# Designing a nanobody against a cupin barrel protein

The target is a Cupin 2 conserved barrel domain-containing protein from Pseudonocardiaceae.

Target sequence: MFERHGFVFHPHASPSNGGSTQIALWTVEVPADAESERHQVDKEEVFHVLEGSVTINDVAAGAGDTVVVPPHLEFQLVGGPAKVLVATSVGITGLVGDQRITPPWAV

Its binding site includes an N-terminal stretch bearing Arg4, His5 and Phe7, an acidic loop with Asp33, Glu35 and Glu37, and a largely hydrophobic region around Phe9, Val41, Gly94 and Pro103.

Starting nanobody: QVQLVESGGGLVQSGDSLRLSCTASGRISRFYAMGWYRQAPGKRRELVADIRRSGGTNYADSVKGRFTISRDNTKDTVYLQMNSLKPEDTAVYYCNAFGGLGFGDYWGKGTQVTVSS

The predicted pose of the binder on its target:
Amino acid sequence: MFERHGFVFHPHASPSNGGSTQIALWTVEVPADAESERHQVDKEEVFHVLEGSVTINDVAAGAGDTVVVPPHLEFQLVGGPAKVLVATSVGITGLVGDQRITPPWAV
Amino acid sequence: QVQLVESGGGLVQSGDSLRLSCTASGRISRFYAMGWYRQAPGKRRELVADIRRSGGTNYADSVKGRFTISRDNTKDTVYLQMNSLKPEDTAVYYCNAFGGLGFGDYWGKGTQVTVSS
């Protein structure tokens, strides 16, 4: 589990979590005042909202809704509070400004 | 690459005040949040205070009423005003900036704060 300023990340599957070699899966708890830094990723991300509501890539989503973000598309997450299930490929890398980052829970 | 540089730490006596500064090499308005974590020897790093893009602030219970976080976007700097310092506040204080969603988690090298009785 990772926490930063009201965001909480619960890893479920990755190489270091249950030995998943291709799929990374986690739940993120999104705080009510969320307004993420804009970024893009090199793999497809699937956001499935479990509770609450959030806007992802300018698409409003509530419980039961799914938003798919294609690779190389700059986007932002806004809103909350929400609990969101995220699925993507192991080794996903984000480009944030000029820096490349892979989240610890996806490896 | 974003760099965060802390300053203002030092050795003070119980009851004294200190002001920490954290200056970013880039525009701090891009981050979801900036704030301060601290780590005492043998303890886990803990959140002290943060300020969100919205302007909202949060404080650890142990510092509420004594510490105040603020920011100046024109100087790309976040401040922690620490009043009524206690020996329990002794720690290395680290500046953190966070983009949200796990992309963009930036840390300073830390500044030591030591409060003697």
């Amino acid at each position: 589990m990772f926490e930063r300023h009201g965001f909480v990340f619960h890893p479920h599957a990755s190489p270091s979590n249950g030995g998943s070699t291709q799929i990374a899966l986690w739940t993120v708890e999104v705080p009510a005042d969320a307004e993420s830094e804009r970024h893009q990723v090199d793999k497809e991300e699937v956001f499935h909202v479990l509770e609450g509501s959030v806007t992802i890539n300018d698409v409003a989503a509530g419980a039961g809704d799914t938003v798919v973000v294609p690779p190389h598309l700059e986007f932002q997450l806004v809103g909350g509070p929400a609990k969101v299930l995220v699925a993507t490929s192991v080794g996903i890398t984000g480009l944030v400004g000029d820096q490349r980052i892979t989240p610890p829970w996806a490896v | 690459q974003v760099q965060l540089v802390e300053s203002g730490g030092g050795l003070v006596q119980s009851g004294d005040s200190l002001r920490l500064s954290c200056t970013a090499s880039g525009r701090i308005s891009r981050f979801y949040a900036m704030g301060w974590y601290r780590q005492a020897p043998g303890k886990r790093r803990e959140l002290v205070a943060d300020i969100r893009r919205s302007g909202g602030t949060n404080y650890a219970d142990s510092v509420k009423g004594r510490f105040t976080i603020s920011r100046d976007n024109t100087k790309d700097t976040v401040y922690l005003q620490m009043n009524s310092l206690k020996p329990e506040d002794t720690a290395v204080y680290y500046c953190n900036a966070f983009g949200g969603l796990g992309f963009g988690d930036y840390w300073g090298k830390g500044t030591q704060v030591t409060v003697s009785s």

Residues are numbered sequentially along each chain, with no antibody scheme. All structures and binding effects here are computed rather than measured, and may be mistaken. Each mutant is made from the running best, initially the starting nanobody, and compared with it.

## D105N

What happens when the binder's Asp105, in CDR3, becomes a neutral amide?

Prediction: D105N is less likely to bind, by the model. Aspartate rests against target Arg4 and forms a salt bridge with it, while asparagine offers only a hydrogen bond. Their shapes are similar, so the charge probably matters.

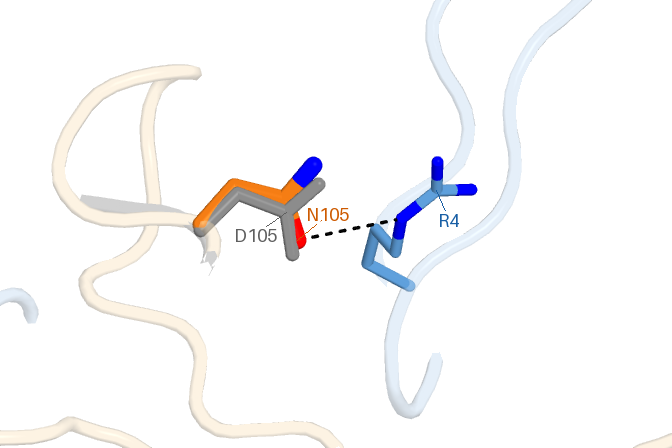
D105N beside target Arg4, with the old side chain gray, the new one orange and target residues blue. The close-ups each come from a single predicted structure, whose polar contacts are dashed; the text goes by what most predictions agree on, which may be fewer bonds.

## Y106H

How does a smaller, more polar ring fare at the next CDR3 position?

Prediction: Y106H leaves predicted affinity about level. Tyrosine lies against target Gln99, whereas histidine only grazes Gln99 and Ile101, suggesting that this packing contributes little. The binder keeps Tyr106.

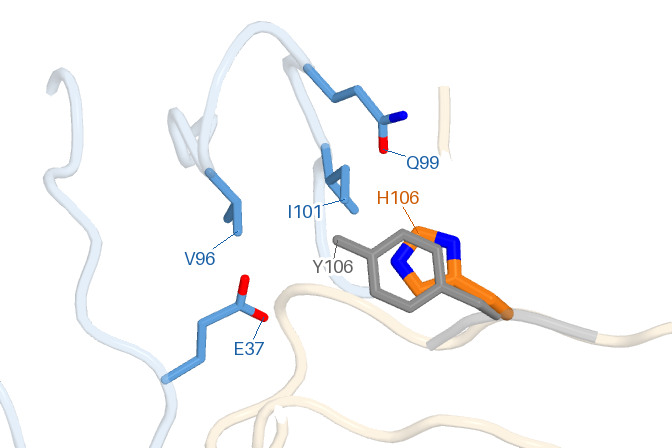
Y106H with target Glu37, Val96, Gln99 and Ile101.

## Y32I and G104F

What if CDR1 gives up an aromatic ring while CDR3 acquires one?

Prediction: The Y32I and G104F mutant is far inferior by the score. Binder Tyr32 hydrogen-bonds to target Asp33 and the His5 backbone. Isoleucine loses these bonds but still touches target Phe7. Binder Phe104 adds contacts, including target His39, Val96 and Ile101, so extra contact is no guarantee of improvement. Neither mutation can be blamed separately.

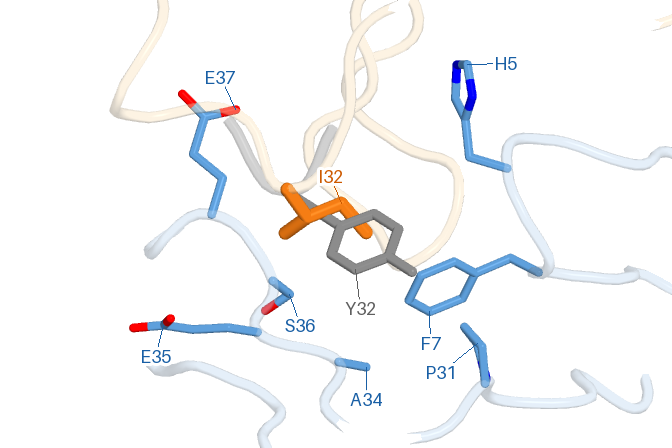
Y32I with target His5, Phe7 and the loop around Glu35.

## G35Y

What does a tyrosine do in place of the binder's Gly35, in CDR1?

Prediction: With G35Y, predicted affinity falls steeply. Glycine sits at the edge of contact with target His5, and the mutant cannot be placed reliably on the target. A large ring may simply have no room here.

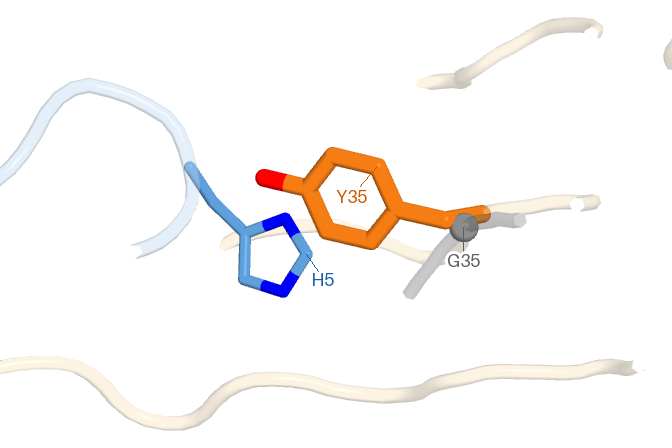
G35Y near target His5.

## F103L

How does leucine compare with the binder's Phe103, in CDR3?

Prediction: F103L is inferior by the score. Leucine retains contact with target His39, Gly94 and Pro103 but no longer reaches Val41. The smaller side chain probably fills this hydrophobic region less well.

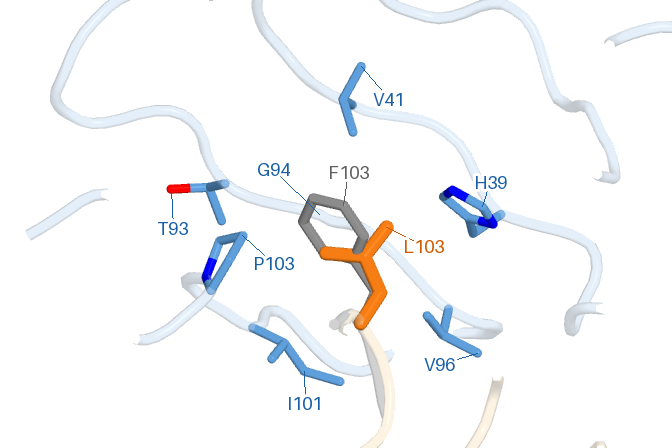
F103L with target His39, Val41, Gly94 and Pro103.

## R53Y

What follows from exchanging a CDR2 arginine for tyrosine?

Prediction: R53Y makes binding less likely, by the model. Binder Arg53 forms a salt bridge with target Glu35 and hydrogen-bonds to the backbone of Glu35 and Ser36. Tyrosine finds no lasting partner. The acidic loop appears to suit a long, positive hydrogen-bond donor.

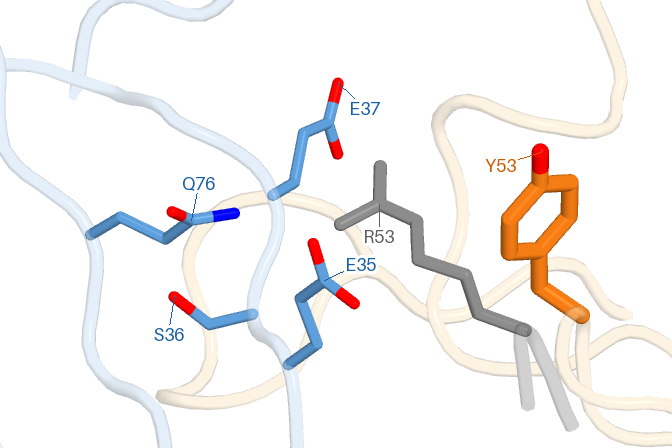
R53Y with target Glu35, Ser36, Glu37 and Gln76.

## L101E and G102D

How does the interface respond to neighboring acids in CDR3?

Prediction: With L101E and G102D, the design is about equal by the score. Binder Leu101 touches target Ser36, His39 and Leu77. Glutamate hydrogen-bonds to His39 and lies against target Phe47, Phe75 and Leu77. However, both new acids approach target Glu45, and repulsion may cancel the gains. Neither mutation is kept.

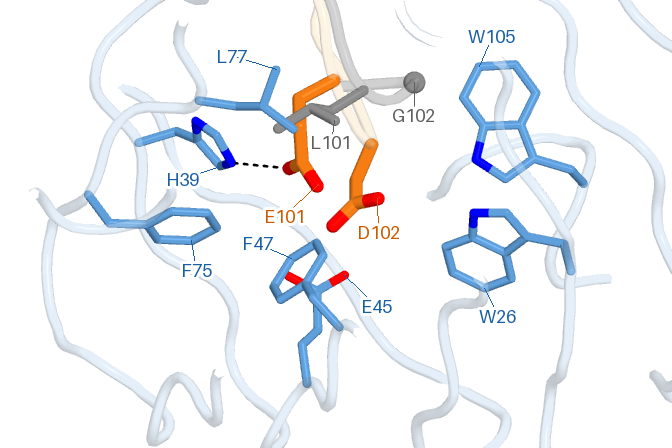
L101E and G102D with target His39, Glu45, Phe47, Phe75 and Leu77.

## F31L and Y32Q

What if adjacent CDR1 aromatics become leucine and glutamine?

Prediction: F31L with Y32Q lowers predicted affinity. Binder Leu31 meets target Glu37 more fully than phenylalanine does. Binder Gln32 bonds to the target backbone at Asp33 and Glu35 but lacks tyrosine's His5 contacts. The salt bridge from binder Arg30 to target Glu37 also disappears. These losses may outweigh the new contacts.

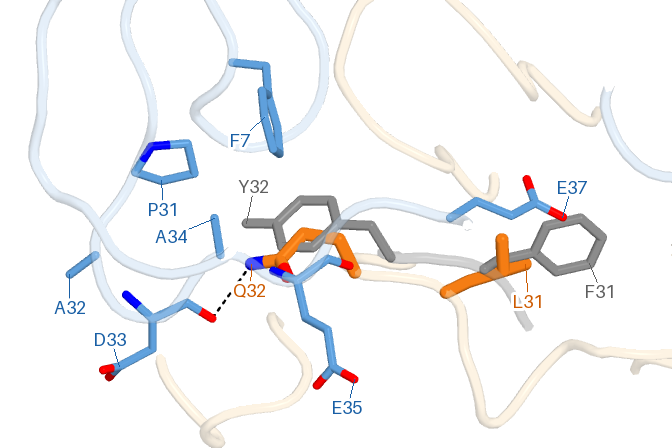
F31L and Y32Q with target Phe7, Asp33, Ala34, Glu35 and Glu37.

## G102I

What is the effect of a branched hydrophobic residue at the binder's Gly102, in CDR3?

Prediction: G102I is far less likely to bind, by the model. Glycine only skims target Phe9, Ile101, Pro103 and Trp105, and isoleucine yields no dependable binding arrangement. Since aspartate is tolerated here alongside L101E, glycine is not indispensable. Isoleucine's branching close to the backbone may be the difficulty.

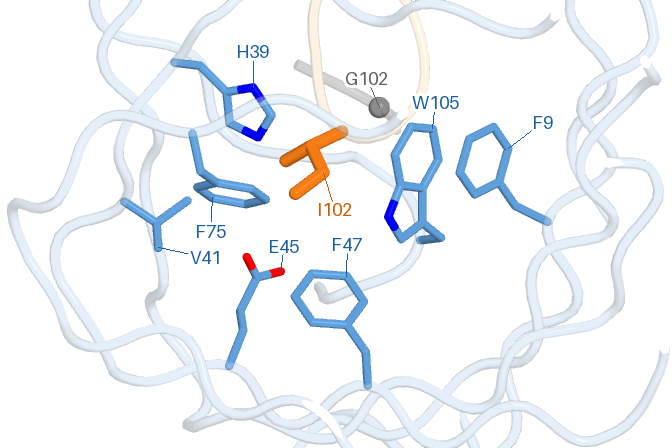
G102I with target Phe9, His39, Glu45 and Trp105.

## D50A

What happens when the binder's Asp50, in CDR2, is trimmed to alanine?

Prediction: D50A brings a large fall in predicted affinity. Aspartate hydrogen-bonds to target His5, which alanine hardly reaches. Binder Tyr32 and Arg52 also lose their bonds to the His5 backbone, so Asp50 seems to organize a wider polar network.

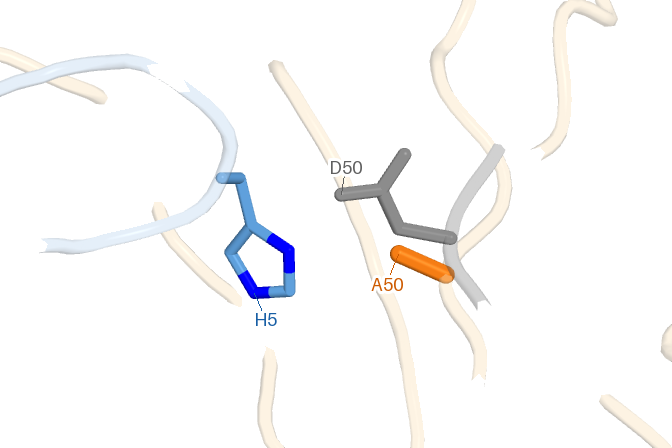
D50A beside target His5.

## G35I and F103W

How does the binder fare with larger residues in both CDR1 and CDR3?

Prediction: Together, G35I and F103W are far inferior by the score. Before the change, binder Gly35 lies near target His5, and binder Phe103 sits against the region around target Gly94. The mutant's placement is too uncertain for contacts to explain the result. G35Y makes position 35 a suspect, but this pair cannot separate the effects.

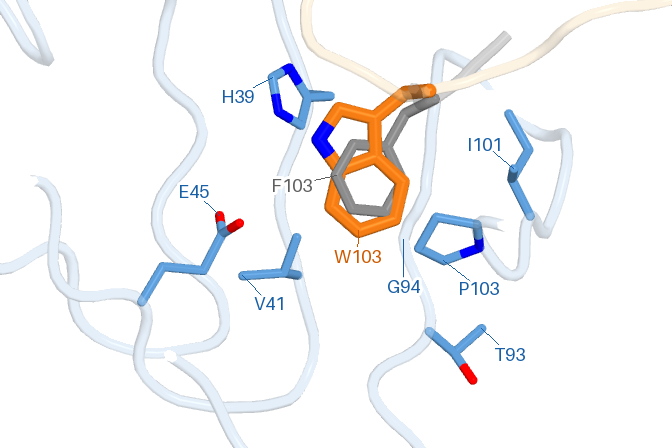
F103W with target His39, Val41, Gly94 and Pro103.

## F31L and Y32A

What if leucine at CDR1 position 31 is paired with alanine at 32?

Prediction: With F31L and Y32A, predicted affinity rises, and this mutant becomes the running best. Of tyrosine's partners, binder Ala32 keeps only target Phe7, while binder Leu31 just brushes target Glu35 and Glu37. Elsewhere, binder Phe98 gains target Phe2, and binder Phe103 gains target Ile101.

The earlier glutamine mutant also carries Leu31, so alanine is the favored of those two residues at position 32. A small side chain may let the binder settle differently, though the contacts do not fully explain the gain.

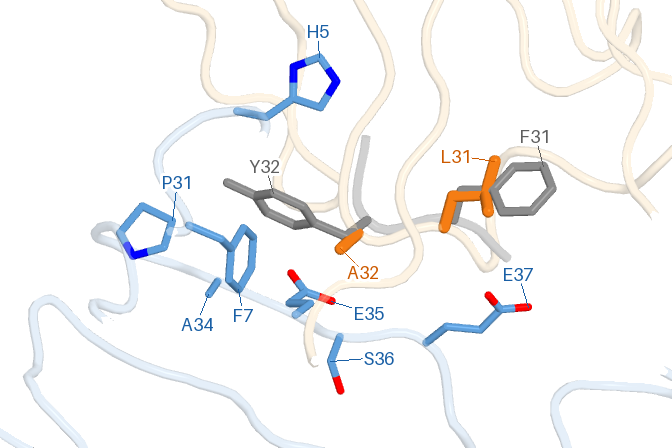
F31L and Y32A with target His5, Phe7, Glu35 and Glu37.

## G56S

What does serine do in place of the binder's Gly56, in CDR2?

Prediction: G56S is about as likely to bind as the running best, by the model. Neither residue makes lasting contact with the target, which fits the neutral result. Glycine stays.

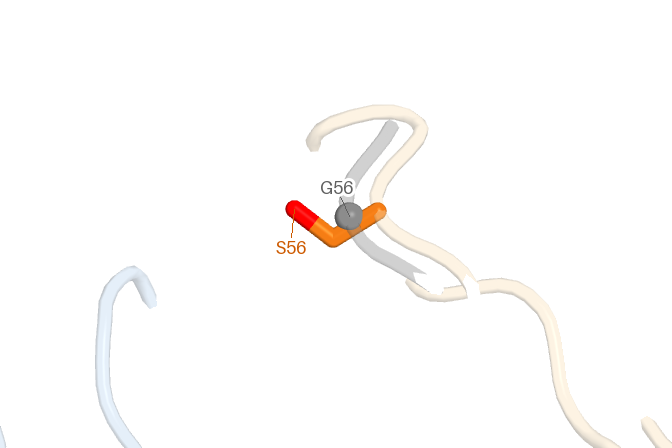
G56S, with no target residue near enough to draw.

## G104S

And what does the same substitution do in CDR3?

Prediction: G104S is superior by the score and joins the running best. Glycine only grazes target Ile101, whereas serine hydrogen-bonds to target Glu37. Nearby, binder Leu101 trades packing against target Ser36 and His39 for Phe9 and Val28, and gains a backbone hydrogen bond with His39. Both serine's bond and this rearrangement may contribute.

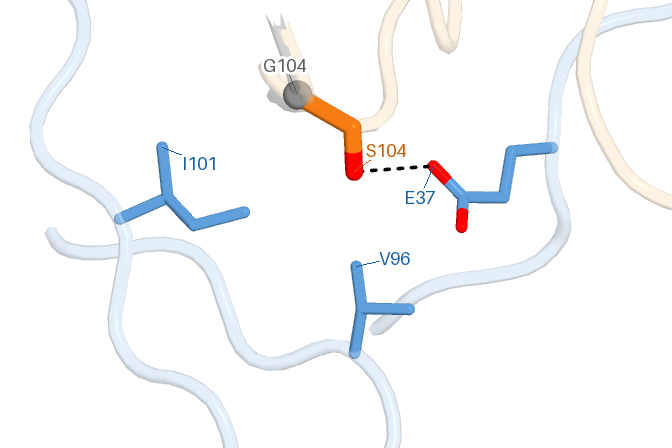
G104S with target Glu37, Val96 and Ile101.

## F103W

How does tryptophan fare at CDR3 position 103 as the only new mutation?

Prediction: F103W raises predicted affinity and is carried forward. Like phenylalanine, tryptophan contacts target Gly94, Pro103 and Trp105. It gives up target Val41 and Ile101 but reaches Phe9, Trp26, Ile92 and Thr93. Its broader ring probably fills this aromatic-rich region better. This points to G35I as the problem in the earlier pair, although the rest of the binder has since changed.

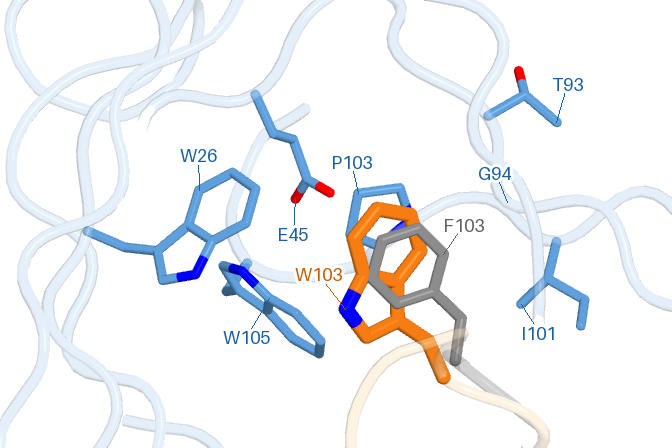
F103W with target Trp26, Thr93, Gly94, Pro103 and Trp105.

## W103M

What if a flexible methionine takes that same position?

Prediction: W103M is less likely to bind, by the model. Methionine touches target His39, Gly94 and Pro103 but loses the aromatic partners Phe9, Trp26 and Trp105. Binder Asn96 also loses contacts with target His5. As with leucine, hydrophobicity without a broad ring seems insufficient, and tryptophan stays.

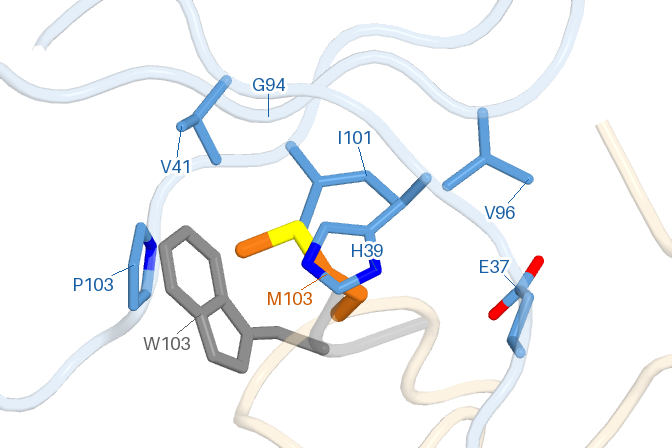
W103M with target His39, Val41, Gly94 and Pro103.

## What this target wants from a binder

The overall best design carries F31L, Y32A, F103W and G104S, and its predicted affinity is far above that of the starting nanobody.

Final sequence: QVQLVESGGGLVQSGDSLRLSCTASGRISRLAAMGWYRQAPGKRRELVADIRRSGGTNYADSVKGRFTISRDNTKDTVYLQMNSLKPEDTAVYYCNAFGGLGWSDYWGKGTQVTVSS

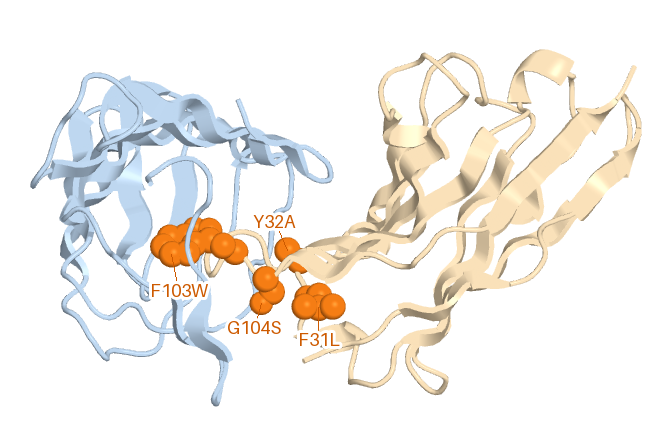
The final complex, with the target pale blue, the binder pale orange and side chains that differ from the start as orange spheres.

The predictions favor a large aromatic at binder position 103, with tryptophan ahead of phenylalanine, and a small hydrogen-bonding serine at 104 for target Glu37. In CDR1 they favor alanine at 32 together with leucine at 31, whose separate contribution is untested. Binder Phe98 sits among target Phe2, Phe7 and Phe9 in the modelled complex, though no mutant probes it.

They also favor keeping the polar anchors: binder Asp50 for target His5, binder Arg53 for target Glu35, and binder Asp105 for target Arg4. Binder positions 56 and 106 tolerate the modest changes tried. The changes to avoid, by the model, are removing those anchors, putting leucine or methionine at binder position 103, adding bulk at 35, and placing isoleucine at 102.